A phenylalanine on a helix near the N-terminus marked the binding site on the target, a bacterial toxin. A 119-residue nanobody was modelled against this site, and each mutant was compared with the best design up to that point, called the baseline. All structures and binding outcomes described here came from computation, and none was measured.

Target sequence: MKFDFNHEKNEKIFLERGITFCDVIEAIADKGILLNFDNPNKEKYPNQKILIVNVNDYAYCVPYVIQEGDTWFLKTIYPSRKFKKLIGGQPDEKI

Starting nanobody: DVQLVESGGGLVQAGGSLRLSCAASGFTVSSYNMYWGRQAPGKGREWVSGIKSGSDFTAYASSVKGRFTISRDNAKNTLYLQMNNLKPEDTALYYCARQIRGPPGGLYWGQGTQVTVSS

This is the structural model for those sequences.
């Protein structure tokens, strides 16, 4: 399979949330996919799946759709408190 | 202690250039995601640019893309914003910020440096 994403969305996610799709792809290569399931909201997102990945010791949800040629098109990235227990979380760092 | 001190603001005519600096202490700039934000009078804060820890990935708001360049100098532990082709709508208090590691959480902010662009 191959990953793809919207580059403008990638920049927005970095400015807003401090993470990139490349971080997700690297995390999958290093640590694999923790979970991969269909978006339960089938009415709004009938073909969307959700990855749970460990990026820098935090759990993230990564909605995606499968496009032609087995391309996984990543839609967005947001942190997940629900799946934080799958990895060791770190407290916020004071400097 | 973490400190972020911005400098390099000032009054400049439209079309001009300025280079902002953010001197960091208490941490290593290259180890954290670093950002420039701005706030014009009577408006909310907006993110302008960011640079990813440990890499050369950079991001820009659409309003400044192609005109502004974020960079860092690890030897001086300093973040920069090169602002070219300045417009009156770029007038704002510019501040740098460091993201606290972990889930999207708090930020350390500098005090800001004023940029005023005359028409």
């Amino acid at each position: 399979m191959k990953f793809d994403f919207n580059h403008e969305k990638n920049e927005k996610i970095f400015l807003e949330r401090g993470i990139t799709f490349c971080d997700v792809i690297e995390a999958i290569a290093d640590k694999g996919i923790l979970l991969n399931f269909d978006n339960p909201n089938k009415e709004k997102y009938p073909n969307q799946k959700i990855l749970i990945v460990n990026v820098n010791d935090y759990a993230y949800c990564v909605p995606y759709v499968i496009q032609e040629g087995d391309t996984w098109f990543l839609k967005t990235i947001y942190p997940s408190r629900k799946f934080k227990k799958l990895i060791g979380g770190q407290p916020d760092e004071k400097i | 202690d973490v400190q972020l001190v911005e400098s390099g603001g000032g009054l400049v005519q439209a079309g001009g250039s300025l280079r902002l600096s953010c001197a960091a202490s208490g941490f290593t700039v290259s180890s954290y995601n670093m950002y420039w934000g701005r706030q014009a009078p009577g408006k909310g804060r907006e993110w302008v640019s960011g640079i990813k820890s440990g890499s050369d990935f950079t991001a820009y708001a659409s309003s400044v893309k192609g005109r502004f360049t974020i960079s860092r100098d690890n030897a001086k532990n300093t973040l920069y914003l090169q602002m070219n082709n300045l417009k009156p709508e770029d007038t704002a208090l510019y501040y740098c910020a460091r993201q606290i590691r972990g889930p999207p959480g708090g930020l350390y902010w500098g005090q800001g440096t004023q940029v005023t662009v005359s028409s």

In the starting model, binder Asn33, Tyr35, Lys52 and Phe57 surrounded that phenylalanine, target Phe14. Binder Lys52 and Lys65 formed salt bridges with target Asp23 and Glu11, respectively, while CDR3 reached target Tyr58 and the C-terminal tail.

## Mutant 1: A59I

The A59I variant of the binder was predicted to lose much of its affinity. In CDR2, Ala59 had rested against target Glu11 and Leu15, whereas the isoleucine mutant could not be placed reliably. A branched side chain probably needed more room than the helix allowed.

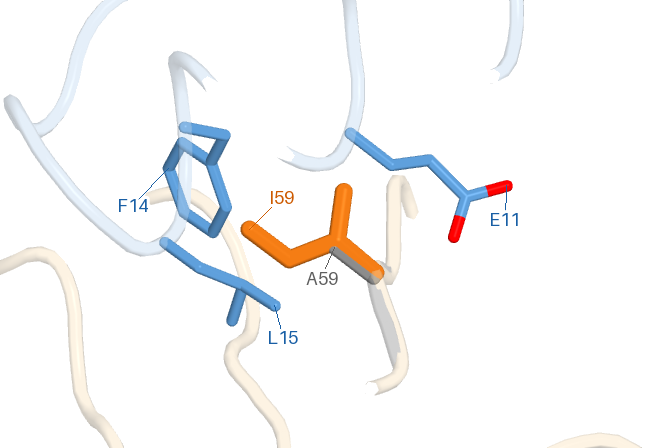
A59I overlaid on the earlier pose, with the old side chain gray, the new one orange, and target Glu11, Phe14 and Leu15 blue. Only one of the repeated predictions is pictured each time, with dashes for its possible hydrogen bonds; the text follows the consensus of the predictions, so the two can differ.

## Mutant 2: K52V

The K52V variant was modelled as binding far less tightly than the baseline. Lys52 in CDR2 had lain against target Phe14 and Thr20 while pairing its charge with Asp23. No dependable pose emerged with valine, which presumably lacked both the reach and the charge for this role.

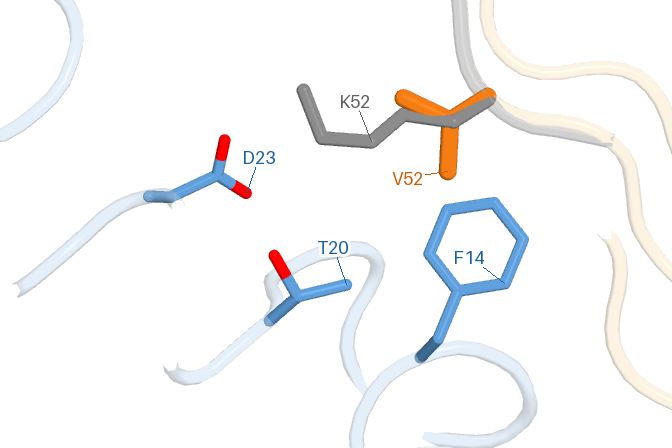
K52V overlaid on the earlier pose, beside target Phe14, Thr20 and Asp23.

## Mutant 3: F57Y/G106N

Here F57Y/G106N raised predicted binding, and the pair entered the baseline. Tyr57 in CDR2 kept the ring's contacts with target Phe14 and Thr20, though not its packing against Glu11. Position 106 in CDR3 had no persistent contact before or after.

Elsewhere, binder Ala59 reached target Phe14, binder Pro104 met target Tyr60, and the backbones of binder Arg101 and target Glu93 formed a hydrogen bond. The interface may have settled more snugly, but neither change could be credited alone.

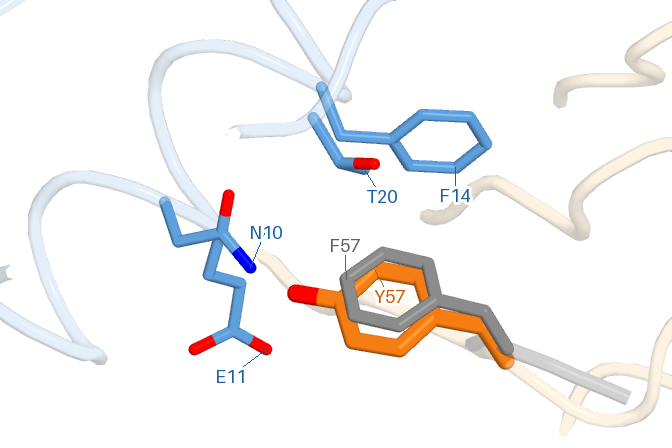
F57Y beside target Asn10, Glu11, Phe14 and Thr20.

## Mutant 4: G50Q

G50Q, compared with the baseline, was predicted to reduce affinity. Gly50 in CDR2 had only grazed target Phe14 and Leu15. Glutamine hydrogen-bonded to target Thr20 and Asp23 in a shifted pose, in which binder Asn33 and Tyr35 lost their bonds to the target backbone. The new polar contacts apparently did not repay that disturbance of CDR1.

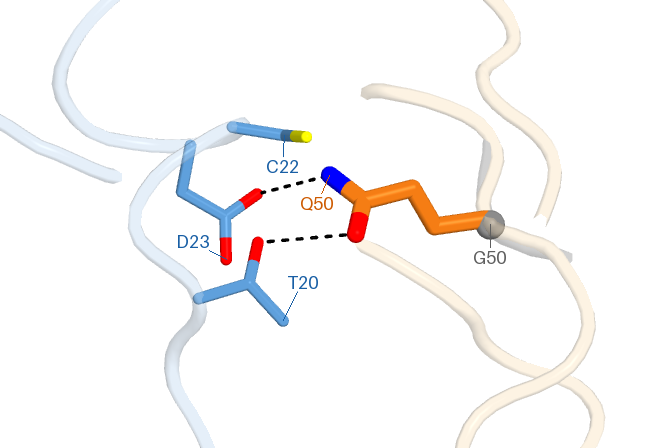
G50Q near target Thr20, Cys22 and Asp23, with the old binder overlaid on the new pose.

## Mutant 5: A59R

The A59R variant suffered a large loss of computed affinity. Binder Ala59 had nestled among target Glu11, Phe14 and Leu15, but arginine lay against target Cys22 in a different pose. Although the nearby glutamate offered an opposite charge, the original niche seemed too small for so long a side chain.

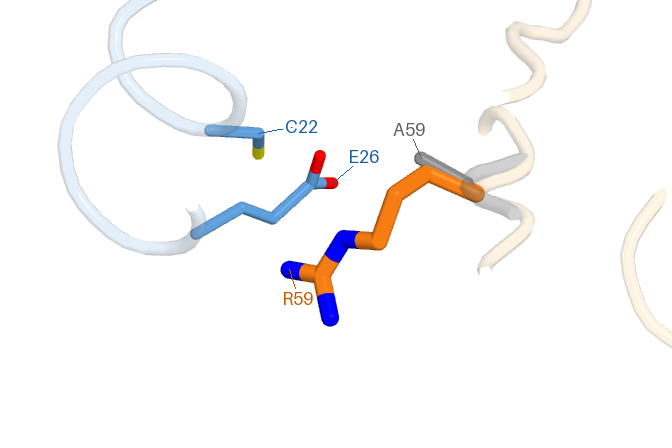
A59R near target Cys22 and Glu26, with the old binder overlaid on the new pose.

## Mutant 6: Y57K/R101H

The Y57K/R101H variant was expected to bind much less tightly than the baseline. Binder Tyr57 had packed against target Phe14 and Thr20, while lysine merely brushed Phe14. In CDR3, His101 lacked the backbone bonding of Arg101 to target Glu93, and binder Arg98 and Ile100 also lost contacts with the tail as the pose shifted. Either change, or both, could have been responsible.

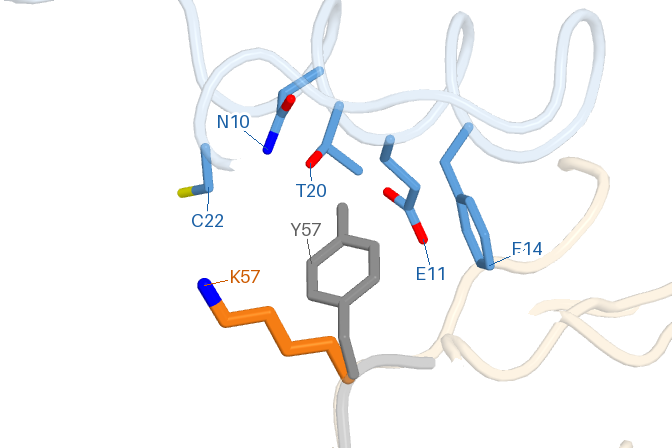
Y57K beside target Asn10, Glu11, Phe14, Thr20 and Cys22.

## Mutant 7: L107Y

Here L107Y raised modelled binding and was carried forward. Leu107 in CDR3 had made no lasting contact, and tyrosine only skimmed target Glu16. Binder Arg101 lost its backbone pairing with target Glu93, and binder Pro104 left target Arg17 and Tyr60. These contacts did not explain the gain.

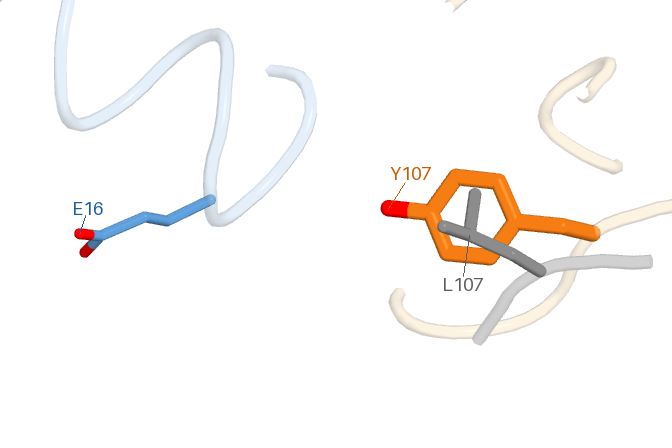
L107Y beside target Glu16.

## Mutant 8: G50I

G50I was predicted to preserve affinity, and the baseline kept its glycine. Isoleucine packed against target Phe14 and Leu15, which glycine had scarcely reached. However, binder Tyr35 lost its packing on those same residues and its hydrogen bond to the Phe14 backbone. One side chain appeared to have displaced another without net benefit.

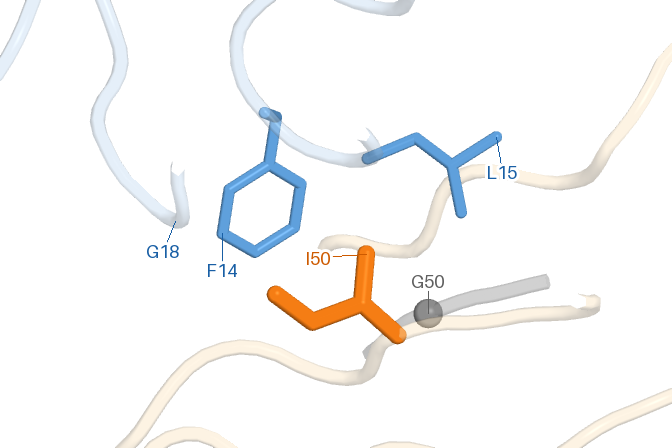
G50I beside target Phe14, Leu15 and Gly18.

## Mutant 9: A59I

The A59I variant, now made from the updated baseline, again lost heavily in predicted affinity. Alanine had fitted against target Glu11, Phe14 and Leu15, and isoleucine once more yielded no trustworthy pose. The intervening changes had apparently created no extra room.

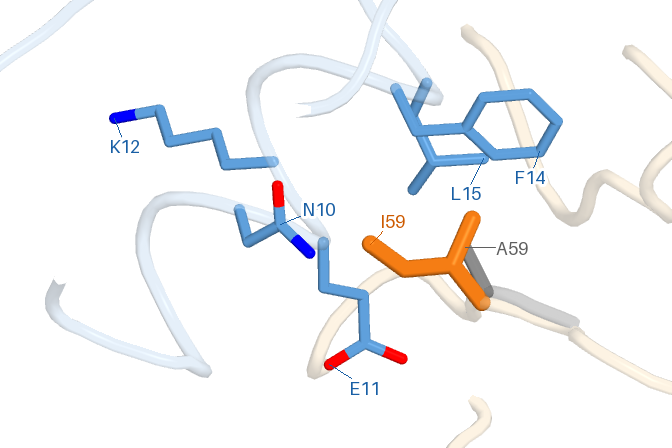
A59I overlaid on the earlier pose, beside target Asn10, Glu11, Lys12, Phe14 and Leu15.

## Mutant 10: N33S

The N33S variant was computed to bind less tightly than the baseline. Serine retained this CDR1 position's contact with target Phe14 but lacked asparagine's hydrogen bond to the backbone of target Gly18. The shorter side chain probably could not span the gap. Binder Ile100 also lost its packing against target Ile95.

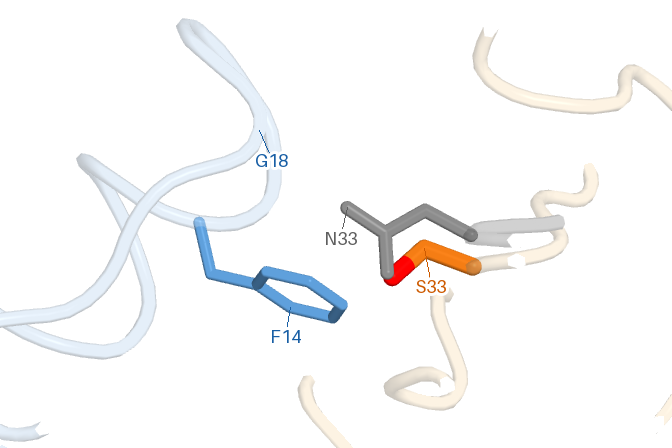
N33S beside target Phe14 and Gly18.

## Mutant 11: I51W/K52I

Here I51W/K52I sharply lowered predicted binding. Binder Ile51 had made only glancing contact with target Phe14, while binder Lys52 had supplied packing and the salt bridge to target Asp23. The mutant had no reliable pose. Losing the lysine was a plausible cause, given K52V, although the bulky tryptophan may have contributed.

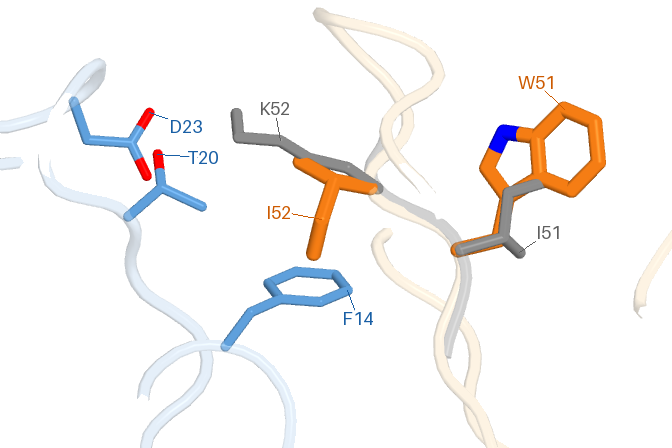
I51W/K52I overlaid on the earlier pose, beside target Phe14, Thr20 and Asp23.

## Mutant 12: G102N

G102N, compared with the baseline, was predicted to enhance affinity, and it was retained. Gly102 in CDR3 had lacked a stable partner. Asparagine hydrogen-bonded to the backbones of target Asn56 and Asp57, packed against Pro91 and Asp92, and bonded to Asp92 through its own backbone.

An amide can both donate and accept hydrogen bonds, which probably suited it to this spot between a target loop and the tail. Binder Gln99 also gained a bond to the backbone of target Gly18, although binder Pro103 left target Tyr58.

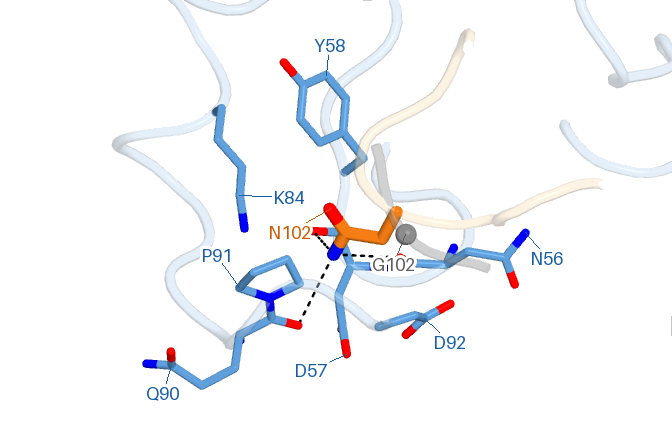
G102N among target Asn56, Asp57, Tyr58, Lys84, Gln90, Pro91 and Asp92.

## Mutant 13: Y108K

The Y108K variant kept about the same predicted affinity and was not adopted. Tyr108 in CDR3 had packed against and hydrogen-bonded to target Glu93, whereas lysine only lightly touched target Ile95. Binder Pro103 meanwhile gained contact with target Pro91. The tyrosine's interactions therefore seemed dispensable or readily offset.

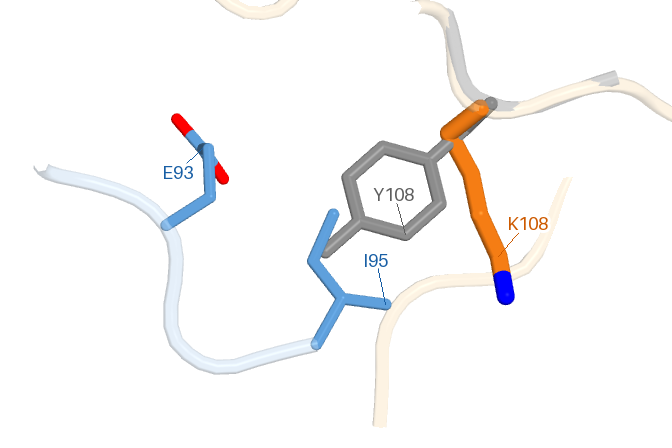
Y108K beside target Glu93 and Ile95.

## Mutant 14: Y35F/P104L

The Y35F/P104L variant was predicted to bind less tightly than the baseline. Phe35 in CDR1 still packed against target Phe14 and Leu15, but without a hydroxyl it lost the bond to the Phe14 backbone. In CDR3, Pro104 had rested on target Tyr58, Tyr60 and Pro79, while leucine met Ile19 and Tyr60. Binder Trp47, Tyr57 and Gln99 also lost existing hydrogen bonds. The effects of the two changes could not be separated.

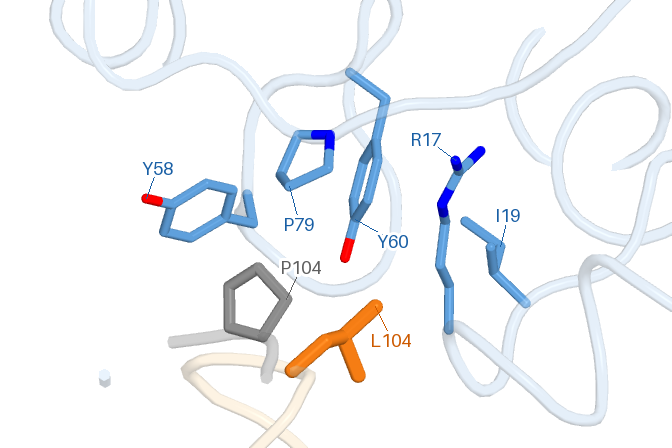
P104L among target Arg17, Ile19, Tyr58, Tyr60 and Pro79.

## Mutant 15: G50L/I100Y

Here G50L/I100Y greatly lowered computed binding. Unlike glycine, binder Leu50 pressed against target Phe14 and Leu15, and binder Tyr35 lost its hold on Phe14, bonding to other backbone groups instead. In CDR3, Tyr100 met target Asp92 where isoleucine had covered Glu93 and Ile95. The tolerance of G50I cast some suspicion on I100Y, but leucine has a different shape and neither change was tested alone.

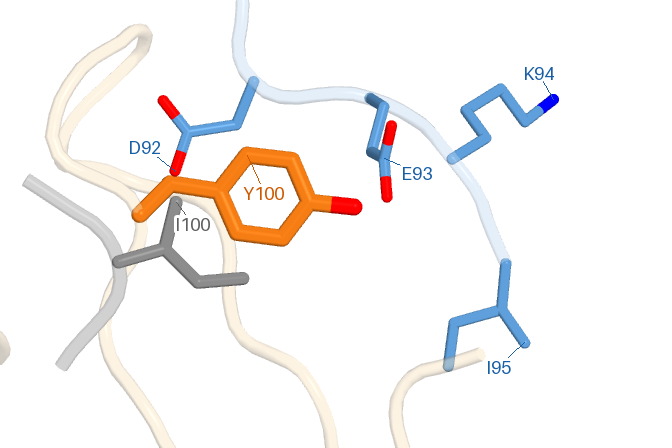
I100Y beside target Asp92, Glu93, Lys94 and Ile95.

## Mutant 16: A59N/R101L

A59N/R101L, compared with the baseline, was predicted to reduce affinity severely. Binder Asn59 kept alanine's contacts with target Glu11 and Phe14 but lost Leu15, while binder Tyr57 and Tyr60 lost hydrogen bonds to target Asn10 and Glu11, respectively. Leu101 in CDR3 lay against target Asn56, as arginine had. Crowding at binder position 59 would fit the earlier mutants, although a cost from R101L could not be excluded.

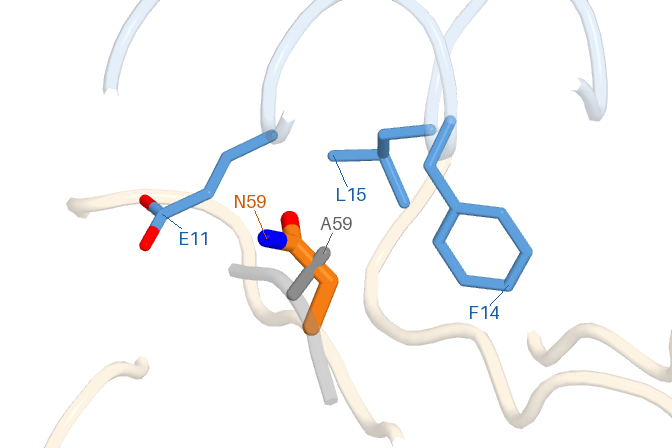
A59N beside target Glu11, Phe14 and Leu15.

## The resulting design

The best design carried F57Y/G102N/G106N/L107Y. It was predicted to bind far better than the starting nanobody, and its interface was modelled with confidence.

Final sequence: DVQLVESGGGLVQAGGSLRLSCAASGFTVSSYNMYWGRQAPGKGREWVSGIKSGSDYTAYASSVKGRFTISRDNAKNTLYLQMNNLKPEDTALYYCARQIRNPPGNYYWGQGTQVTVSS

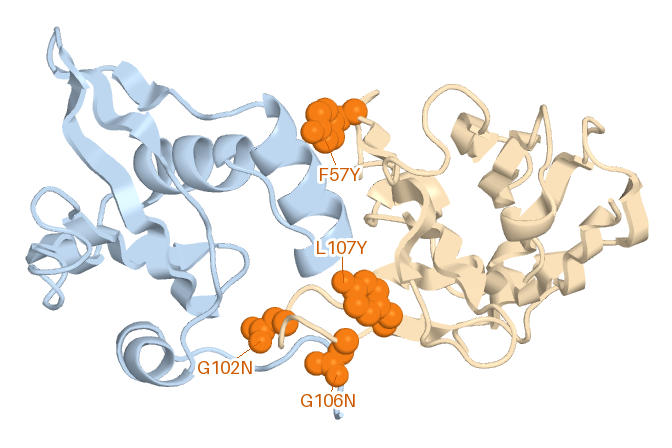
The final complex, with the target pale blue, the binder pale orange, and side chains that differ from the start as orange spheres.

## What the target asked of a binder

The predictions favored a close fit around target Phe14, combining packing with hydrogen bonds to the target backbone. On the binder, this meant an amide at position 33, a long, positively charged side chain at 52 to reach target Asp23, and a small alanine at 59. Tyrosines at 35 and 57 also appeared preferable, although that evidence came from paired changes. Framework Trp47, Tyr60 and Lys65 supported the same target helix but were never varied.

In CDR3, the predictions favored asparagine at 102, linking target Asn56 and Asp57 to the tail, and tyrosine at 107, for reasons the contacts left unclear. Binder Ile100 and Pro104 supplied nonpolar packing, though neither was tested alone, and position 108 tolerated lysine.

The models argued against enlarging binder Ala59, replacing Lys52 with a branched hydrophobic residue, or shortening Asn33. They also gave no reason to fill the space at binder Gly50, where every side chain tried made new contacts while CDR1 lost existing ones.